The starting design was a 125-residue nanobody (VHH) modelled against a largely helical face of a bacterial DNA damage inducible protein.

Target sequence: MRTIAYTTRFKKDVKKIQKSGKDMEKLKTVVRLLEIGEVLPAHYKDHTLLGNYRERRECHIEPDWLLIYKLKGEHIIFERTGTHAELFS

Starting nanobody sequence: QVQLQESGGGTVQPGGSLKLSCSAAPEPGIFIFLMGWFRQAPGQEREFVAGINWLGSRTYYADSVKGRFTISRDNAMNAVYLQMNSVKAEDTAVYYCAASENWRFEAFIRSAQYWGQGTQVTVSS

Predicted starting complex, target first:
């Protein structure tokens, strides 16, 4: 089981997603899997990010609901969640 | 604001069991990362009892209750439960539900951000 941290931006993103009416149980499911170190099922499309975001990973809670996180040994840092437009504009 | 409502308090014999419940009703824009229980006996400072994270994946206990109390949560509700087993006279206190937007457990055990009204638990023969 990994040590968890959340960035300030992640906390803001979660509040925004909750306010928009998204199913928070979907986010909780993915975060639990990542916390225990399970390989995510293929449909989450988990992959590394390139360029300036090397060392970060991205997975899809829904087709346009992303979770961005960083693995650092036994530590996992949840950095961002939201739509492509929100995260990459 | 977060409204916290406790229930399940009462009188229980030493060695008995009791289950406390707490439901949370946060206003829009508030996300609770930690919930838990504190207690205060007469003439004592309020002390941490148990905590649980928003995922239900991490639980925390004061040494004095470890192995006797179990905290859990309902995934469908912002609700937490404290199962109190093998209760002792020193467990007599007002039990407060507590919640925090801060995810850090170390901050939570010192003080929570939101508090319930409290429910009395009395252990007596």
């Amino acid at each position: 089981m990994r040590t968890i941290a959340y960035t300030t931006r992640f906390k803001k993103d979660v509040k925004k997603i909750q306010k928009s009416g998204k199913d928070m149980e979907k986010l909780k499911t993915v975060v639990r899997l990542l916390e225990i170190g399970e390989v995510l099922p293929a449909h989450y499309k988990d992959h590394t990010l390139l360029g300036n975001y090397r060392e970060r990973r991205e997975c899809h809670i829904e087709p346009d609901w992303l979770l961005i996180y960083k693995l650092k040994g036994e530590h996992i840092i949840f950095e961002r969640t939201g739509t492509h437009a929100e995260l990459f504009s | 604001q977060v409204q916290l409502q406790e229930s399940g308090g009462g009188t229980v014999q030493p060695g008995g069991s009791l289950k406390l419940s707490c439901s949370a009703a946060p206003e829009p824009g508030i996300f609770i990362f930690l919930m838990g229980w504190f207690r205060q006996a007469p003439g004592q400072e309020r002390e941490f009892v148990a905590g649980i994270n928003w995922l239900g994946s991490r639980t925390y206990y004061a040494d004095s209750v470890k192995g006797r109390f179990t905290i859990s949560r309902d995934n469908a509700m912002n609700a937490v439960y404290l199962q109190m087993n093998s209760v002792k006279a020193e467990d007599t206190a007002v039990y407060y539900c507590a919640a925090s937007e801060n995810w850090r457990f170390e901050a939570f055990i010192r003080s929570a951000q939101y508090w319930g009204q409290g429910t009395q638990v009395t252990v007596s023969s």

All structures and changes in binding described here were computed, not measured. Residues are numbered sequentially along each chain, not by an antibody scheme.

In the binder's CDR2, Trp54 lay against target Tyr6, Leu27, Lys28 and Val31, with Leu55 alongside, while Ser57 and Arg58 engaged target Glu35. In CDR1, Phe31 rested on target Val14, Gln18 and Met24, and Phe33 on Tyr6 and Lys11. In CDR3, Trp103 covered target Ala5 and Tyr6, and Glu101 formed a salt bridge with target Lys15. Framework Arg73 sat near the similarly charged target Lys28. This design was the first lead, and each variant was made from, and compared with, the current lead.

Leu55Arg replaced a CDR2 leucine that touched target Lys28, Val31 and Arg32 and made a backbone hydrogen bond to Arg32. Following this mutation, the complex was predicted to be far less stable. No reliable pose emerged, but a long, positive side chain probably fitted poorly beside a target lysine and arginine.

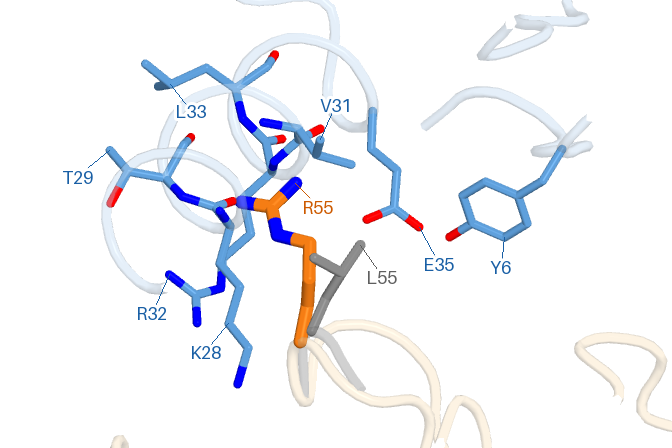
Leu55Arg overlaid on the earlier pose, with the old side chain in gray, the new one in orange and target residues, including Lys28, Val31 and Arg32, in blue. Throughout, dashed lines are the polar contacts of just the one model drawn; the text follows the consensus of the predictions, so the two can differ.

Arg58Phe changed the CDR2 residue that lay against target Met1, hydrogen-bonded to the Arg2 backbone and formed a salt bridge with Glu35. The variant behaved as a severely compromised binder in the predictions. Its placement was uncertain, plausibly because phenylalanine supplies neither the charge nor the hydrogen-bond donors of the arginine side chain.

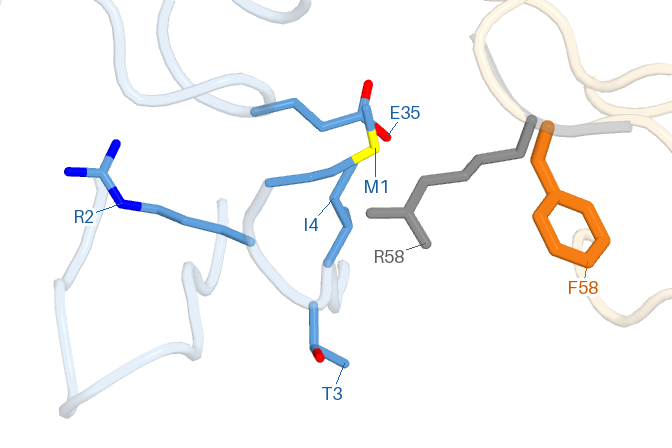
Arg58Phe beside target Met1, Arg2, Ile4 and Glu35.

Leu55Gln put a neutral amide where leucine met target Lys28, Val31 and Arg32. Taken on its own, it appeared to strongly disfavor predicted binding. The model did not settle on an arrangement. Since glutamine is uncharged, side-chain length and shape may have mattered here as well as charge.

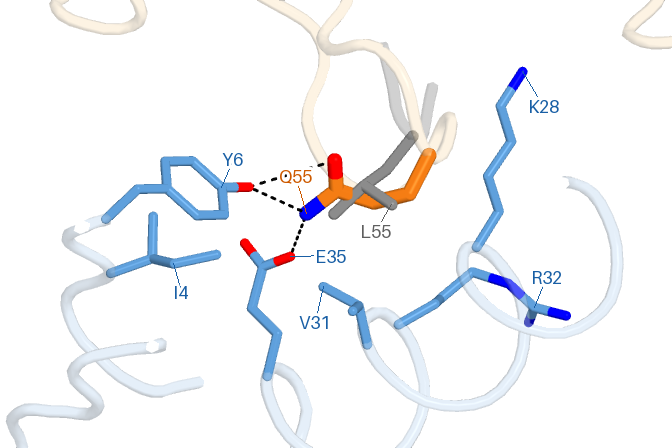
Leu55Gln with target Lys28, Val31, Arg32 and Glu35.

Phe33Asp exchanged the CDR1 ring resting on target Tyr6 and Lys11 for a short acid. Following the exchange, the modelled complex was much less stable and had no well-defined geometry. Any attraction to the lysine apparently could not replace aromatic packing.

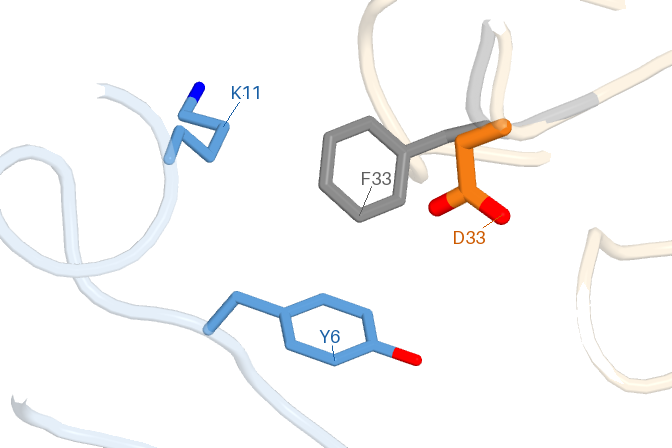
Phe33Asp overlaid on the earlier pose, near target Tyr6 and Lys11.

Phe33Glu placed a longer acid at the same contact with target Tyr6 and Lys11. This variant was predicted to be a much poorer binder, and its contacts could not be assigned. Extra reach did not rescue the carboxylate, suggesting that the site favored a broad nonpolar surface.

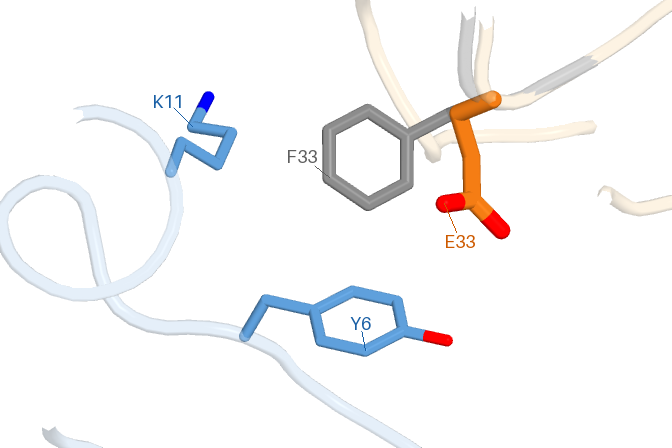
Phe33Glu superimposed on the earlier pose, with target Tyr6 and Lys11.

Trp103Tyr altered the CDR3 residue covering Ala5 and Tyr6 on a target strand. By itself, it appeared to favor binding in the model, and the variant became the current lead. Tyrosine touched the same residues, so a smaller ring seemed sufficient, although the contacts did not explain the gain.

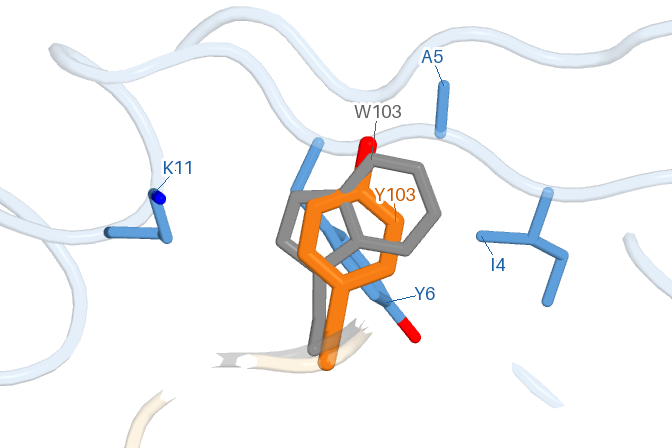
Trp103Tyr beside target Ile4, Ala5, Tyr6 and Lys11.

Gly29Leu added a side chain at a CDR1 position that only grazed target Lys15 and Lys19. Following this mutation, the computed stability of the complex fell sharply, and no dependable pose remained. Leucine may have crowded the interface edge or disturbed a loop conformation that relied on glycine's flexibility.

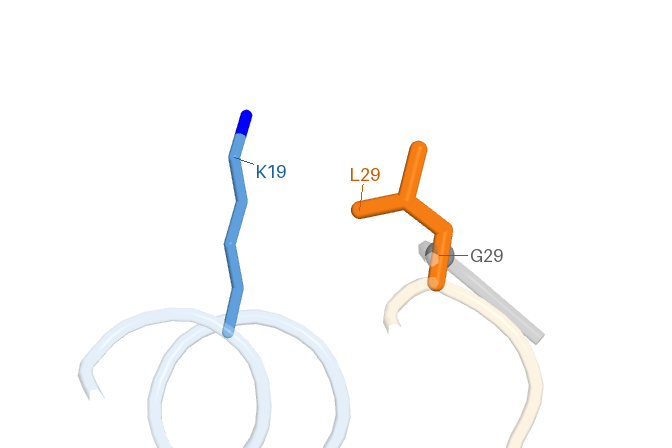
Gly29Leu near target Lys19.

Leu55Ser substituted a small hydroxyl side chain for the leucine against target Lys28, Val31 and Arg32. The variant behaved as an improved binder in the predictions, making Trp103Tyr/Leu55Ser the current lead. Ser55 stayed against target Arg32 and formed a hydrogen bond to Glu35. Binder Ser57 also gained packing against Glu35, and binder Arg58 reached target Ile4 and hydrogen-bonded to the Glu35 backbone. The small donor probably let CDR2 settle more closely around the glutamate.

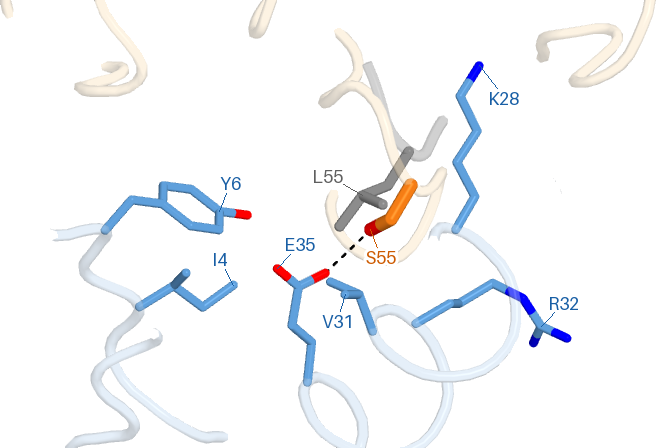
Leu55Ser with target Ile4, Lys28, Val31, Arg32 and Glu35.

Ser57His enlarged the CDR2 serine that sat against target Arg32 and Glu35 and hydrogen-bonded to the latter. In isolation, the mutation was predicted to disfavor binding heavily. The binder could not be placed with certainty, and the imidazole ring was probably too bulky to reproduce the serine's interaction.

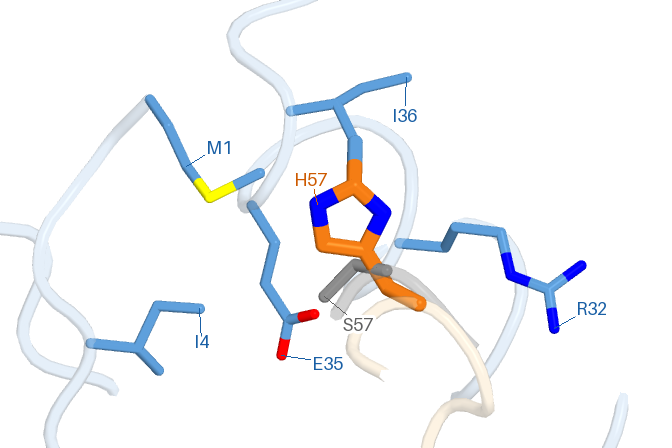
Ser57His near target Arg32, Glu35 and Ile36.

Phe105Pro changed a CDR3 residue with no persistent target contact. Following this mutation, the complex was predicted to be more stable, and Trp103Tyr/Leu55Ser/Phe105Pro became the current lead. Proline made no lasting contact either, so any benefit was presumably indirect, perhaps arising from its ring restricting the loop's backbone.

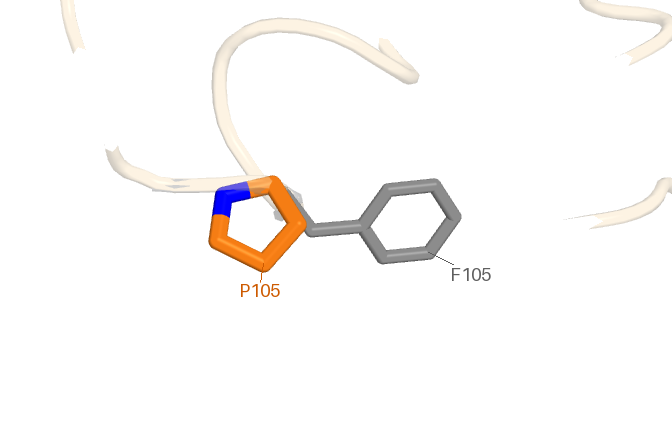
Phe105Pro, with no target residue close enough to be drawn.

Ser55Asn replaced the serine that touched target Arg32 and hydrogen-bonded to Glu35. In the model, the variant behaved as a greatly weakened binder without a settled pose. Asparagine can also donate hydrogen bonds, so its larger size or different geometry was the likelier problem.

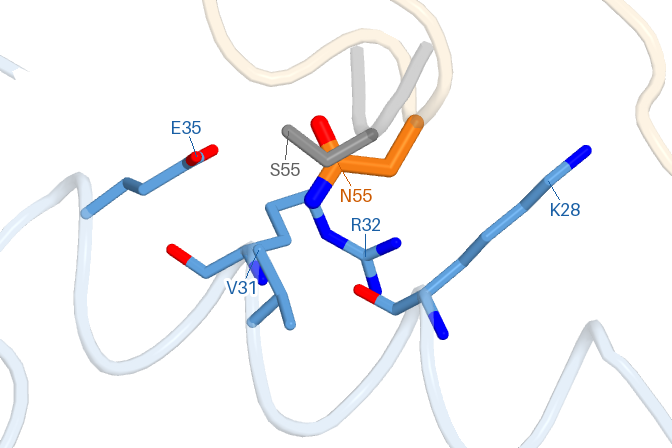
Ser55Asn overlaid on the earlier pose, with target Lys28, Val31, Arg32 and Glu35.

Ser55Gln introduced a longer amide at the same contact with target Arg32 and Glu35. Taken alone, it appeared highly unfavorable for predicted binding. No trustworthy contacts were obtained. As with Leu55Gln, the result suggested that polarity did not help when carried on a long side chain.

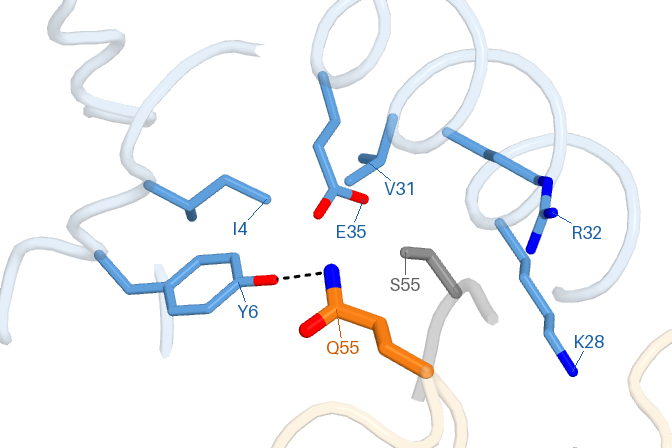
Ser55Gln beside target Lys28, Val31, Arg32 and Glu35.

Ser57Thr added a methyl group to the serine that contacted target Arg32 and hydrogen-bonded to Glu35. Following the addition, the modelled complex was far less stable. Thr57 kept those interactions and reached target Ile36, and binder Asn75 gained a backbone hydrogen bond to target Lys28. However, binder Phe31, Trp54 and Ser55 lost their packing against target Lys15, Phe10 and Arg32, respectively. The branched side chain may have shifted the binder, gaining local contact at the expense of the wider interface.

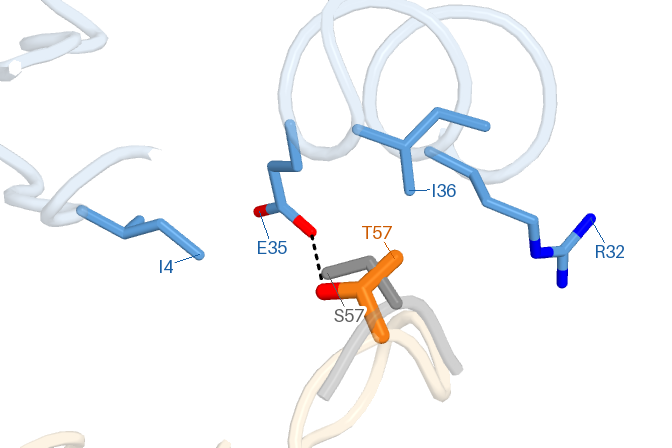
Ser57Thr with target Ile4, Arg32, Glu35 and Ile36.

Gly56Ser modified the CDR2 glycine between the two serines, which only brushed target Arg32. The variant was computed to be a severely impaired binder, with no clear docking arrangement. Glycine permits backbone angles that other residues resist, and the loop may have needed these to present its serines to target Glu35.

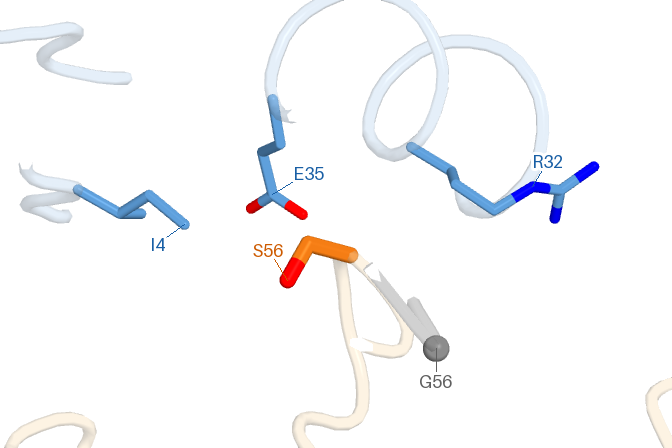
Gly56Ser superimposed on the earlier pose, near target Ile4, Arg32 and Glu35.

Ser55Met put a flexible, nonpolar side chain in place of the serine contacting target Arg32 and Glu35. On its own, it appeared to strongly disfavor binding in the calculations. The pose was unresolved, but methionine would both remove the hydroxyl that bonded to Glu35 and add bulk.

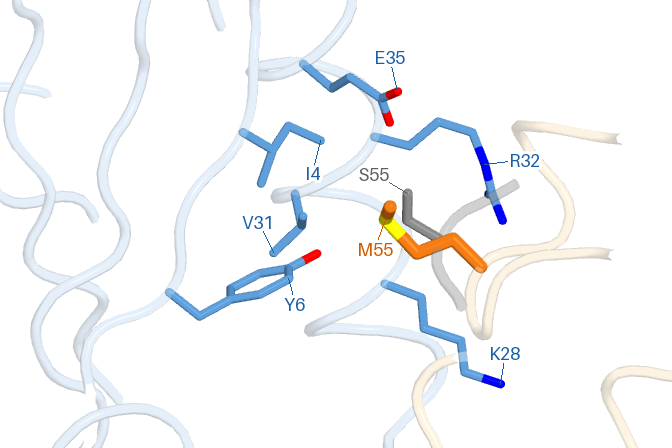
Ser55Met near target Lys28, Val31, Arg32 and Glu35.

Tyr103Trp restored the original CDR3 ring where tyrosine covered target Ala5 and Tyr6. Following the reversion, the complex was predicted to be about equally stable, and the current lead kept Tyr103. Tryptophan touched the same residues. Tyrosine's earlier advantage was thus not evident alongside Ser55 and Pro105, a difference the contacts did not explain.

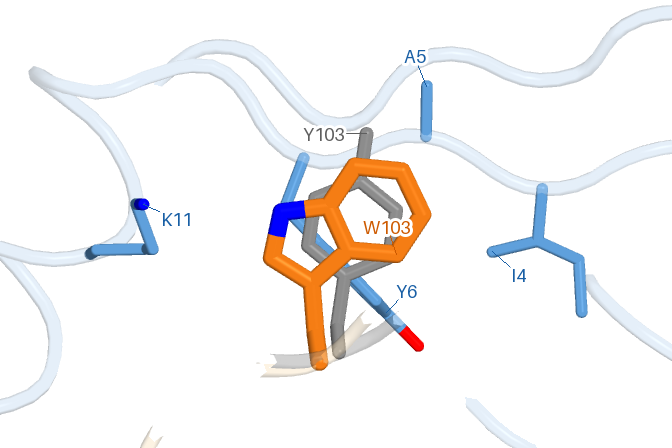
Tyr103Trp with target Ile4, Ala5, Tyr6 and Lys11.

Trp54Val shortened the CDR2 residue that hydrogen-bonded to target Tyr6 and nestled against Tyr6, Phe10, Leu27, Lys28 and Val31. The variant behaved as a far weaker binder in the predictions and could not be positioned reliably. Valine is hydrophobic, but it lacks the indole's hydrogen-bond donor and was probably too small to span this patch.

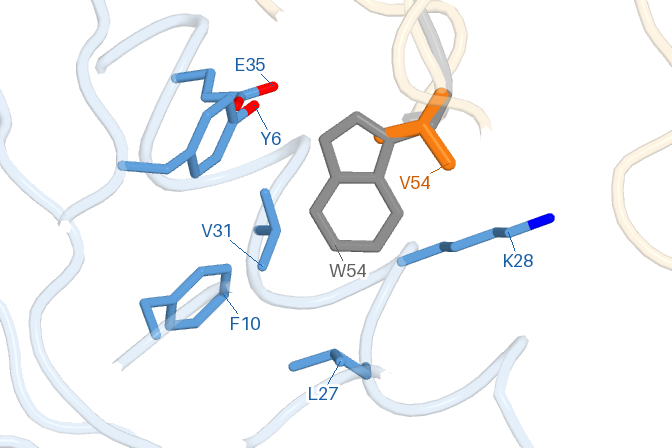
Trp54Val overlaid on the earlier pose, with target Tyr6, Phe10, Leu27, Lys28 and Val31.

Ser55Phe placed an aromatic ring where serine met target Arg32 and Glu35. Considered alone, it appeared to reduce predicted binding greatly, leaving no convincing pose. The ring probably crowded the loop while forfeiting the hydrogen bond to Glu35.

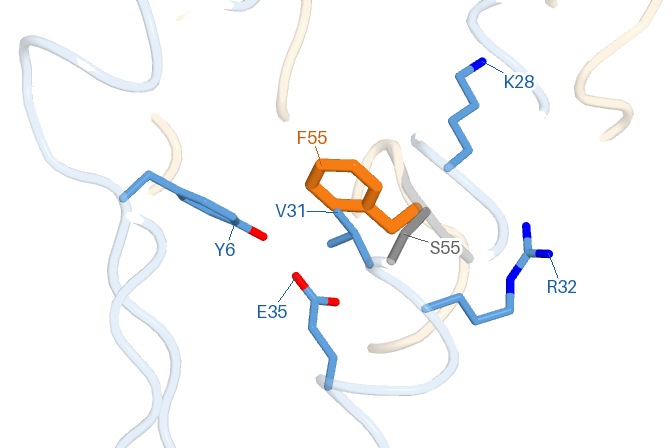
Ser55Phe beside target Tyr6, Lys28, Val31, Arg32 and Glu35.

The best design overall was Leu55Ser/Trp103Tyr/Phe105Pro, which had a well-defined modelled interface and was predicted to bind far better than the starting nanobody.

Final nanobody sequence: QVQLQESGGGTVQPGGSLKLSCSAAPEPGIFIFLMGWFRQAPGQEREFVAGINWSGSRTYYADSVKGRFTISRDNAMNAVYLQMNSVKAEDTAVYYCAASENYRPEAFIRSAQYWGQGTQVTVSS

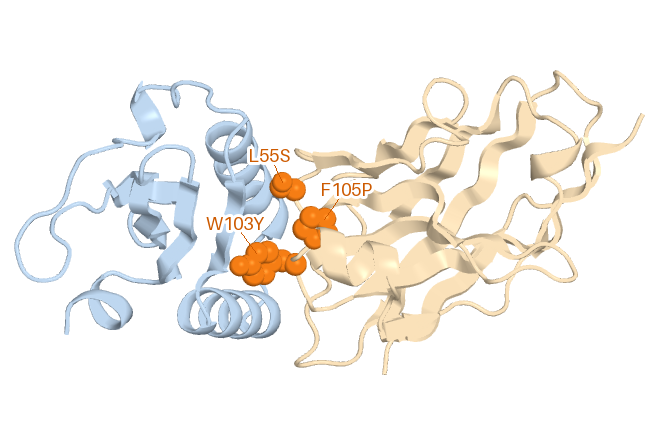
The whole final complex, with the target in pale blue, the binder in pale orange and the side chains that differ from the start as orange spheres.

The predictions favored a binder that surrounded target Tyr6 with aromatic side chains: tryptophan at position 54, extending onto the neighboring hydrophobic patch, phenylalanine at 33, and either tyrosine or tryptophan at 103. Near target Arg32 and Glu35, they favored a compact polar loop, with serines at 55 and 57 hydrogen-bonding to the glutamate and glycine between them. Binder Arg58 completed this region, lying against target Met1 and Ile4 and bonding to the backbones of Arg2 and Glu35. Proline was preferred to phenylalanine at 105 despite making no steady contact. Binder Phe31 and the salt bridge from binder Glu101 to target Lys15 also formed part of the interface, but neither was varied.

The predictions argued against acids at binder position 33, a small aliphatic residue at 54, phenylalanine at 58 and the side chains tried in place of Gly29 and Gly56. They also disfavored every tested enlargement of the serines at 55 and 57, whether polar or nonpolar, down to a single added methyl group at 57.